# Recognition of a Nif11 domain-containing protein by a helical minibinder

The target was a Nif11 domain-containing protein from Cyanobacteriota, with the sequence: MSQSTLTISGLEDFMQLVLEDQVLQDKLQACPDEESLVSCVVQLGQEKGYRFTDEEVREKLAQIREEHEFTYPLSDVPPQILYFY

The starting design was a 92-residue minibinder: SRLRSMTKAEIRELIRRIQDRAALFLMVASKEEREFLDLLLHRIAEILERASPDQREELVREVIEEFRRRAEQAGSPVRKVLVRIVEDVVNQ

A model of the two together, with the target as the first chain:
Amino acid sequence: MSQSTLTISGLEDFMQLVLEDQVLQDKLQACPDEESLVSCVVQLGQEKGYRFTDEEVREKLAQIREEHEFTYPLSDVPPQILYFY
Amino acid sequence: SRLRSMTKAEIRELIRRIQDRAALFLMVASKEEREFLDLLLHRIAEILERASPDQREELVREVIEEFRRRAEQAGSPVRKVLVRIVEDVVNQ
């Protein structure tokens, strides 16, 4: 019985595995740019039996970047706010 | 070395690089873990903008060490990875 018919992405499950594996973390951090990072994540995921695609990884990265860009306009905020408790 | 004389544009680029490298791990981060990274980045940005150039390296190192201790005390693999990413990018 396959549960993947309801959801296709295993990317979040793979990233949970990465959190517990410093070798995988080191390999991902060695990637110098987004294209190599995407290829590395997909290849490492395949080695662990996951089937997420490079397009899914890029889509998720874009989603996270939008969320952080929206919450990160600090260059014009006085630094004293950071010490406020 | 380079932390002594960063422009605002260079500080923004440093923060952006950290966020880009953290993005995959933020996928599995709680709200508290995302706030942990945001606070660390705010502390570093403030040091790089306002501290005396001669103190910047030391103060950034101290903040990173403080947050490493917080991550260890929380037992949070996400927080530990985030601190390591910050440290790696800052030391490049």

Its first helix laid L24, F25, M27 and V28 against a largely nonpolar surface that included target M15, L19, L37, V41 and L61. Nearby, binder D20 formed a salt bridge with target R65. Helix 4 lay alongside target L19, Q25, D26 and Q29, while R34 in helix 2 paired with target E67.

All structures and binding effects described here were computed rather than measured. Each candidate was compared with the template, the best design up to that point.

## K8Y, D20M and R21K

The predicted binding outcome for K8Y, D20M and R21K, all in helix 1, was a gain over the starting design. Position 20 gave up its salt bridge, and methionine lay against target D33 and E34, an acidic pair that may suit a neutral neighbour better than aspartate. K21 kept the arginine's hydrogen bond to the backbone of target Q29 and added another to C31. Position 8 stayed peripheral, grazing target P73 instead of S75. No single edit could be credited, and all three entered the template.

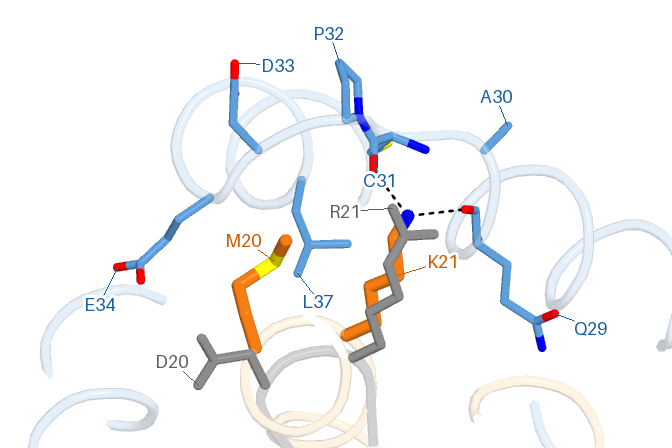
R21K and D20M beside target Q29, C31, D33 and E34, with old side chains gray, new ones orange and target residues blue. Only one of the repeated predictions is pictured each time, with dashes for its possible hydrogen bonds; the discussion ignores those that don't recur across predictions.

## E46D

The E46D variant was predicted to engage the target about as strongly as the template, which was retained. This helix 2 residue brushed target L82 as glutamate and Y72 as aspartate. Binder Y8 and H42 picked up contacts with target L74 and Y72, but shortening an acid at the margin apparently mattered little.

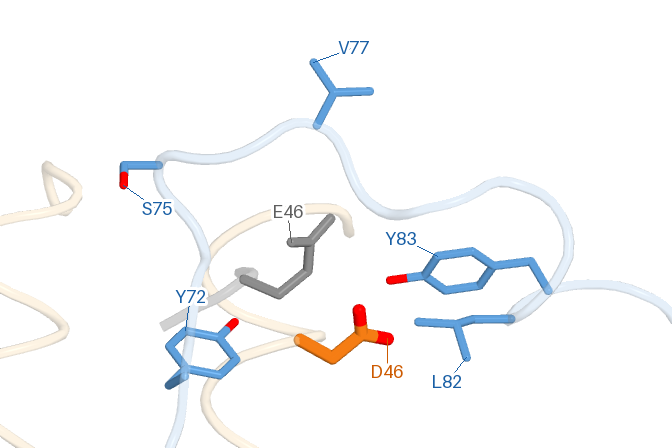
E46D with target Y72 and L82.

## F67Y

The modelled interaction with the target was essentially unaffected by F67Y, and the edit was not kept. Neither ring at this helix 3 position made lasting contact with the target, so the added hydroxyl had no evident partner there.

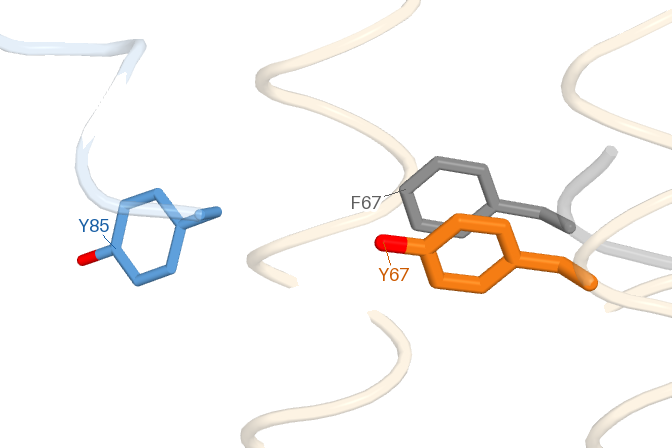
F67Y with target Y85.

## K21H, L24Q and R84S

After K21H, L24Q and R84S, the computed interface was less stable, and the template stood. H21 rested on target Q29 without the lysine's backbone hydrogen bonds. Q24 put a polar amide among target M15, L28 and L37, losing the leucine's hold on V41 and L61. In helix 4, the short S84 gave up the arginine's hydrogen bond to target Q25 and salt bridge with D26. Any of these could have contributed.

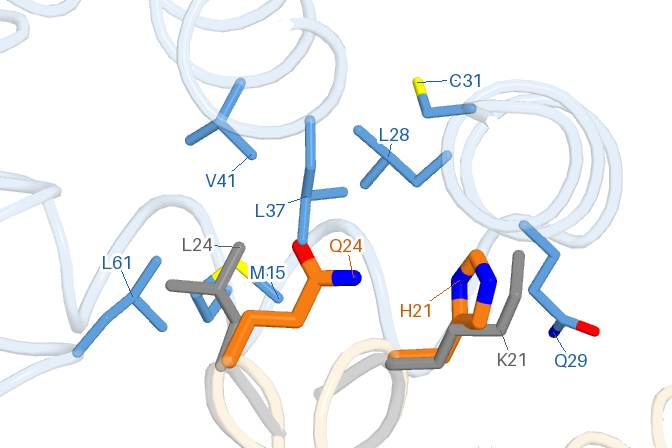
L24Q and K21H among target M15, Q29, C31 and L37.

## R70I

Incorporating R70I was not expected to alter affinity appreciably, and it was left out. This helix 3 position had no persistent target contact as either arginine or isoleucine, which probably explained the indifference to charge.

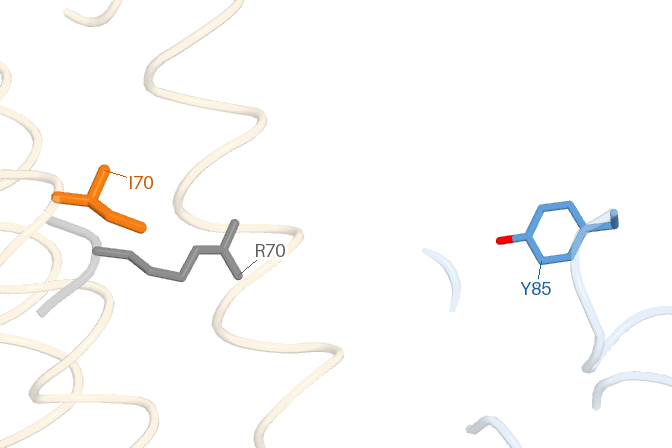
R70I with target Y85.

## A23K, E49P and V81I

Against the template, the predicted outcome for A23K, E49P and V81I was a large loss. Binder A23 had only skimmed target L61 and I64. Lysine pressed against both and paired with target E34, but also brought its positive charge close to R65. P49 lost a faint contact with target L74 and, lacking a backbone amide hydrogen, may have disturbed helix 2. I81 met target Q25 as valine had. Repulsion and helix strain were both plausible causes, and the edits were dropped.

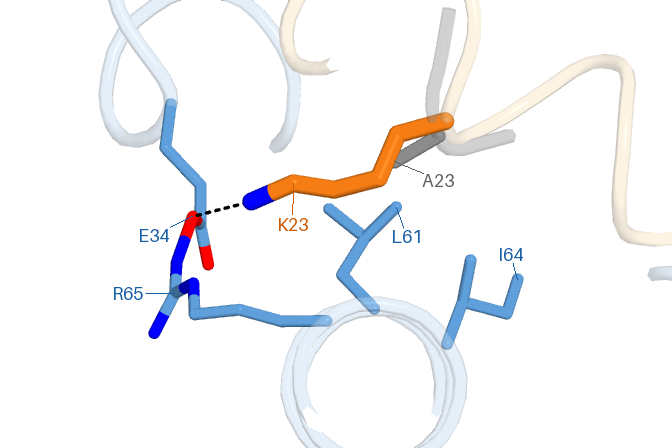
A23K among target E34, L61, I64 and R65.

## M20L, L39F and R70M

The candidate with M20L, L39F and R70M was computed to bind about as strongly as the template and did not replace it. L20 preserved the contacts with target D33 and E34 and added L37, suggesting that another nonpolar side chain could serve here. F39 in helix 2 lost a glancing contact with target I81, and position 70 stayed out of the interface.

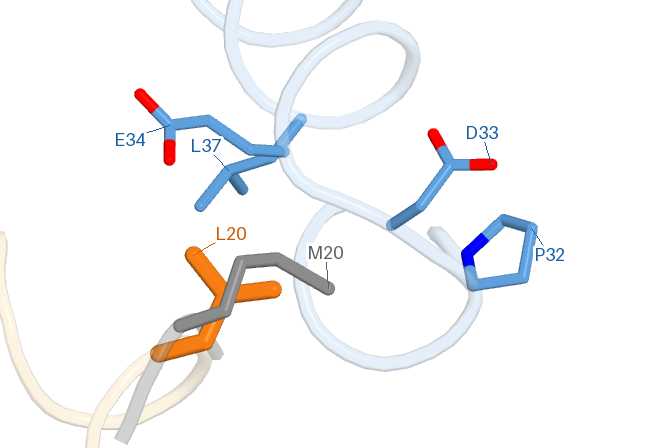
M20L beside target D33, E34 and L37.

## S5N, M20D and L39A

With S5N, M20D and L39A, the predicted interaction suffered, and the edits were discarded. Aspartate at position 20 recovered the salt bridge with target R65 but left D33 and E34. Loop position 5 had no stable target contact either way, and A39 lost only a light touch on target I81. The result suggested, without isolating the cause, that methionine's packing was worth more than the ion pair.

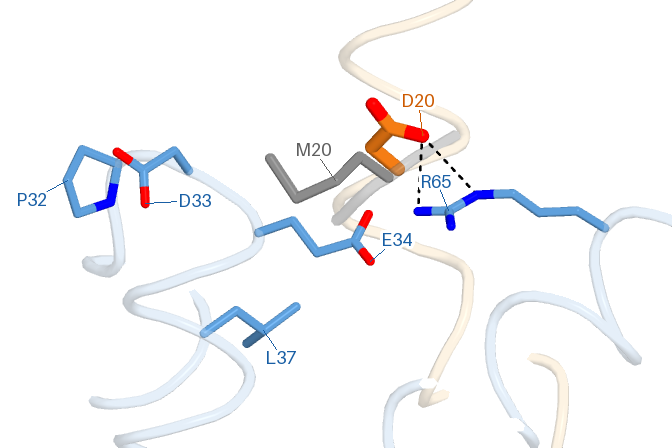
M20D with target D33, E34 and R65.

## F25W, R50N and R70K

The interface after F25W, R50N and R70K was predicted to be less stable, so the template remained. W25 kept the phenylalanine's contacts with target M15, V18, L19 and Q25 and reached L28. However, the binder shifted: K21 lost its hydrogen bond to target Q29, and V81 left target Q25. Since positions 50 and 70 had no regular target contact before or after, the larger ring was the likeliest cause.

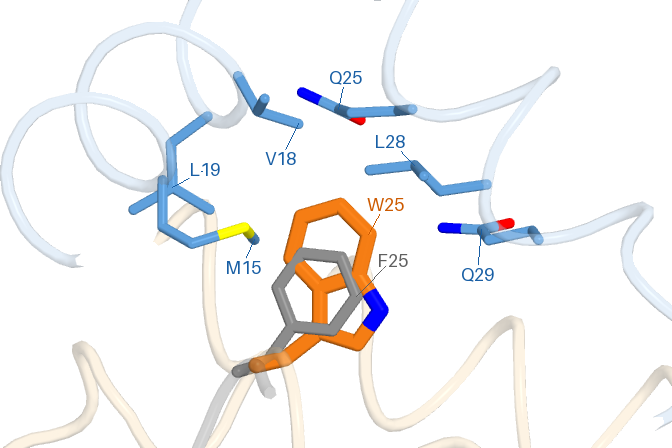
F25W among target M15, V18, L19, Q25 and L28.

## V28L

Incorporating V28L boosted predicted affinity. This helix 1 residue met target M15, Q16 and L19 both before and after, but leucine reaches farther and favors a helix more than β-branched valine does. Either property may have improved the seating. Binder L24 traded target L37 for V57, and A45 and R50 in helix 2 settled against target L74. This candidate became the template.

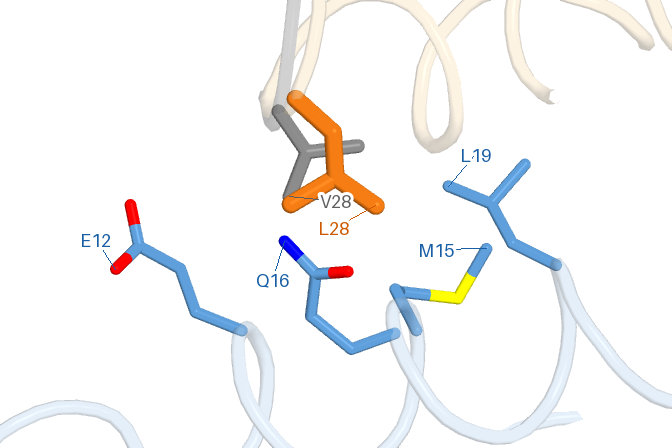
V28L against target M15, Q16 and L19.

## L28F

Relative to the new template, the computed outcome for L28F was a loss, and leucine stayed. The ring kept target M15 and Q16 but exchanged L19 for E12. Binder L24 lost target V57, and binder M27 lost target L11. The site appeared to accommodate a somewhat longer aliphatic chain better than a bulky, rigid ring.

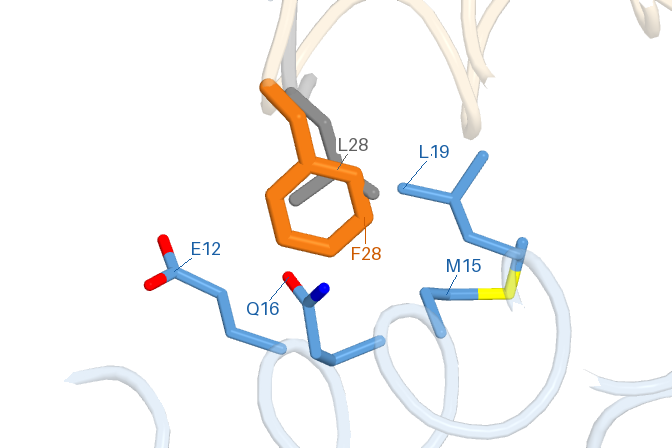
L28F with target E12, M15, Q16 and L19.

## M20D, L24I and E49L

The variant carrying M20D, L24I and E49L was predicted to engage the target less strongly and was set aside. The binder moved, leaving D20 only marginally in touch with target R65. I24 kept target M15 and L61 but traded V41 and V57 for L37, hinting that shape mattered as well as hydrophobicity. In helix 2, L49 could not make the glutamate's hydrogen bond to target Y72. These effects could not be separated.

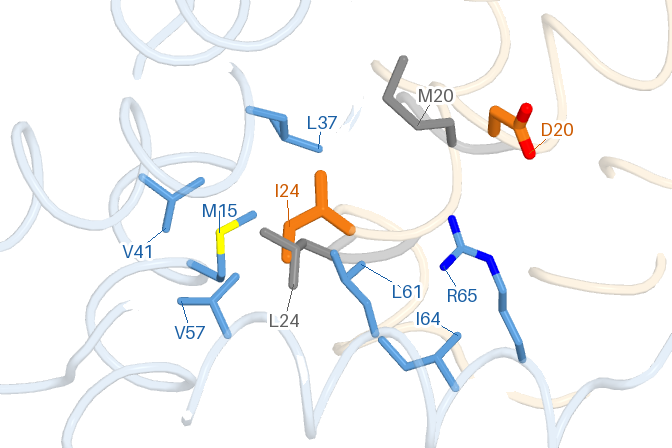
L24I and M20D with target M15, V41, V57, L61 and R65.

## L39I

The modelled interaction was largely unaffected by L39I, which was not adopted. Leucine had grazed target F84, whereas isoleucine lay against I81 and Y85. Binder A45 meanwhile lost target L74, possibly offsetting the new packing.

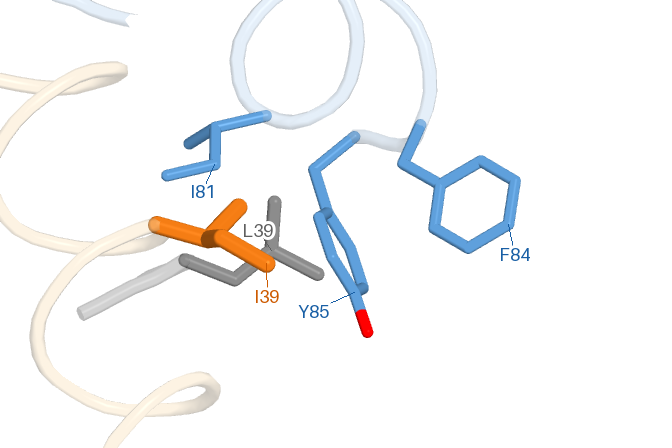
L39I beside target I81, F84 and Y85.

## L24R, V78F and R84Y

After L24R, V78F and R84Y, the interface was expected to be far less stable, and the template was kept. The binder could not be placed reliably, so only the old contacts offered clues. Arginine would have pushed a charge among target M15, V41, V57 and L61. In helix 4, F78 might have crowded target L19, and Y84 could not have kept the salt bridge with target D26.

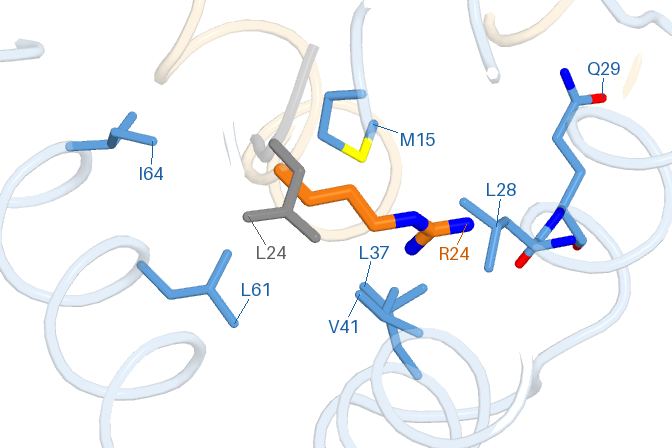
L24R laid onto the template's pose, among target M15, L37, V41 and L61.

## R12K, L28F and D38K

Incorporating R12K, L28F and D38K sharply reduced predicted affinity, and none was kept. K12 in helix 1 lay against target Y72 as arginine had. F28 again lost target L19. K38 in helix 2 still touched target F70 but lacked the aspartate's hydrogen bond to H68. The loss exceeded that of L28F alone, suggesting an added cost from one or both lysines.

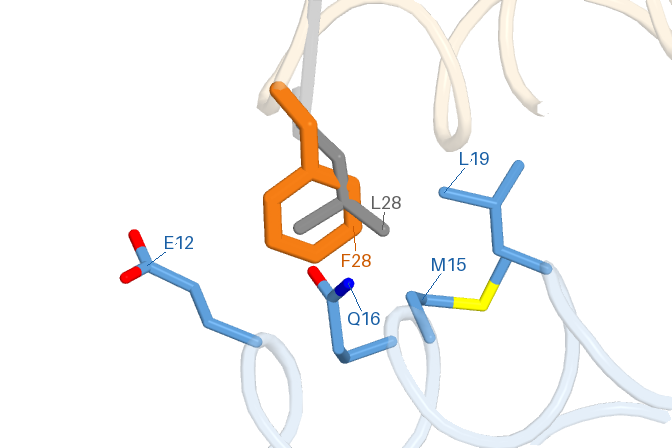
L28F beside target E12, M15, Q16 and L19.

## R12K, L28F and I85R

The predicted outcome for R12K, L28F and I85R was a large loss, leaving the template unchanged. No dependable arrangement of the complex emerged, so new contacts could not explain it. In the template, R12 had met target Y72, L28 had covered target M15, Q16 and L19, and I85 in helix 4 had rested on target Q29. A long, charged residue at 85 may have compounded the cost of F28, though R12K could not be excluded.

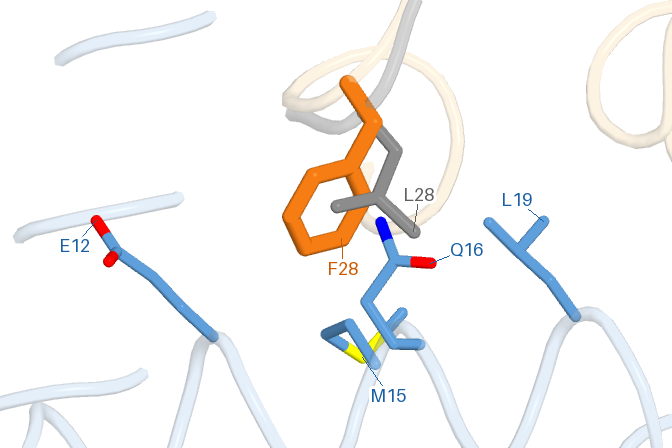
L28F near target E12, M15, Q16 and L19.

## The resulting design

The best design overall carried K8Y, D20M, R21K and V28L and was predicted to bind better than the start: SRLRSMTYAEIRELIRRIQMKAALFLMLASKEEREFLDLLLHRIAEILERASPDQREELVREVIEEFRRRAEQAGSPVRKVLVRIVEDVVNQ

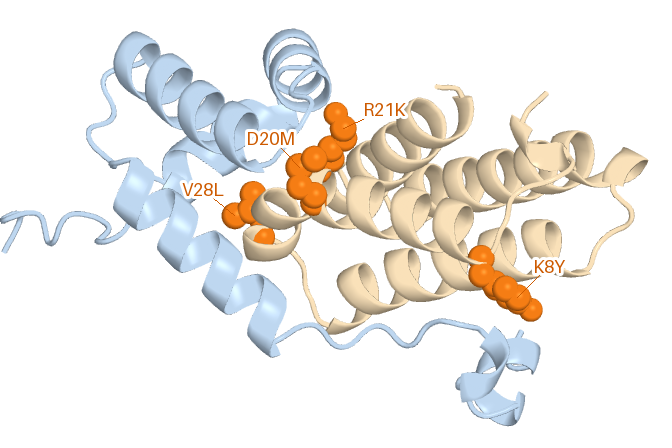
The whole final complex, with the target pale blue, the binder pale orange and side chains that differ from the start as orange spheres.

## What the target wanted from a binder

The predictions favored a closely fitted nonpolar face on helix 1, with L24, F25, M27 and L28 gathered around target M15. The clearest preference, established by single edits, was for leucine over valine or phenylalanine at 28. Combined edits pointed to leucine at 24, phenylalanine at 25, methionine or leucine at 20, and a lysine at 21 donating hydrogen bonds to the target backbone.

Polar side chains flanked this core. Binder R84 engaged target Q25 and D26, while D38, H42 and E49 hydrogen-bonded to the target loop at H68, T71 and Y72.

The predictions disfavored candidates with polar, charged or β-branched residues at 24, tryptophan at 25, aspartate at 20, lysine at 23 or proline in helix 2, and those that removed the flanking hydrogen bonds, although each of these changes came with others. Edits at 39, 46, 67 and 70, at or beyond the edge of the interface, offered no evident gain.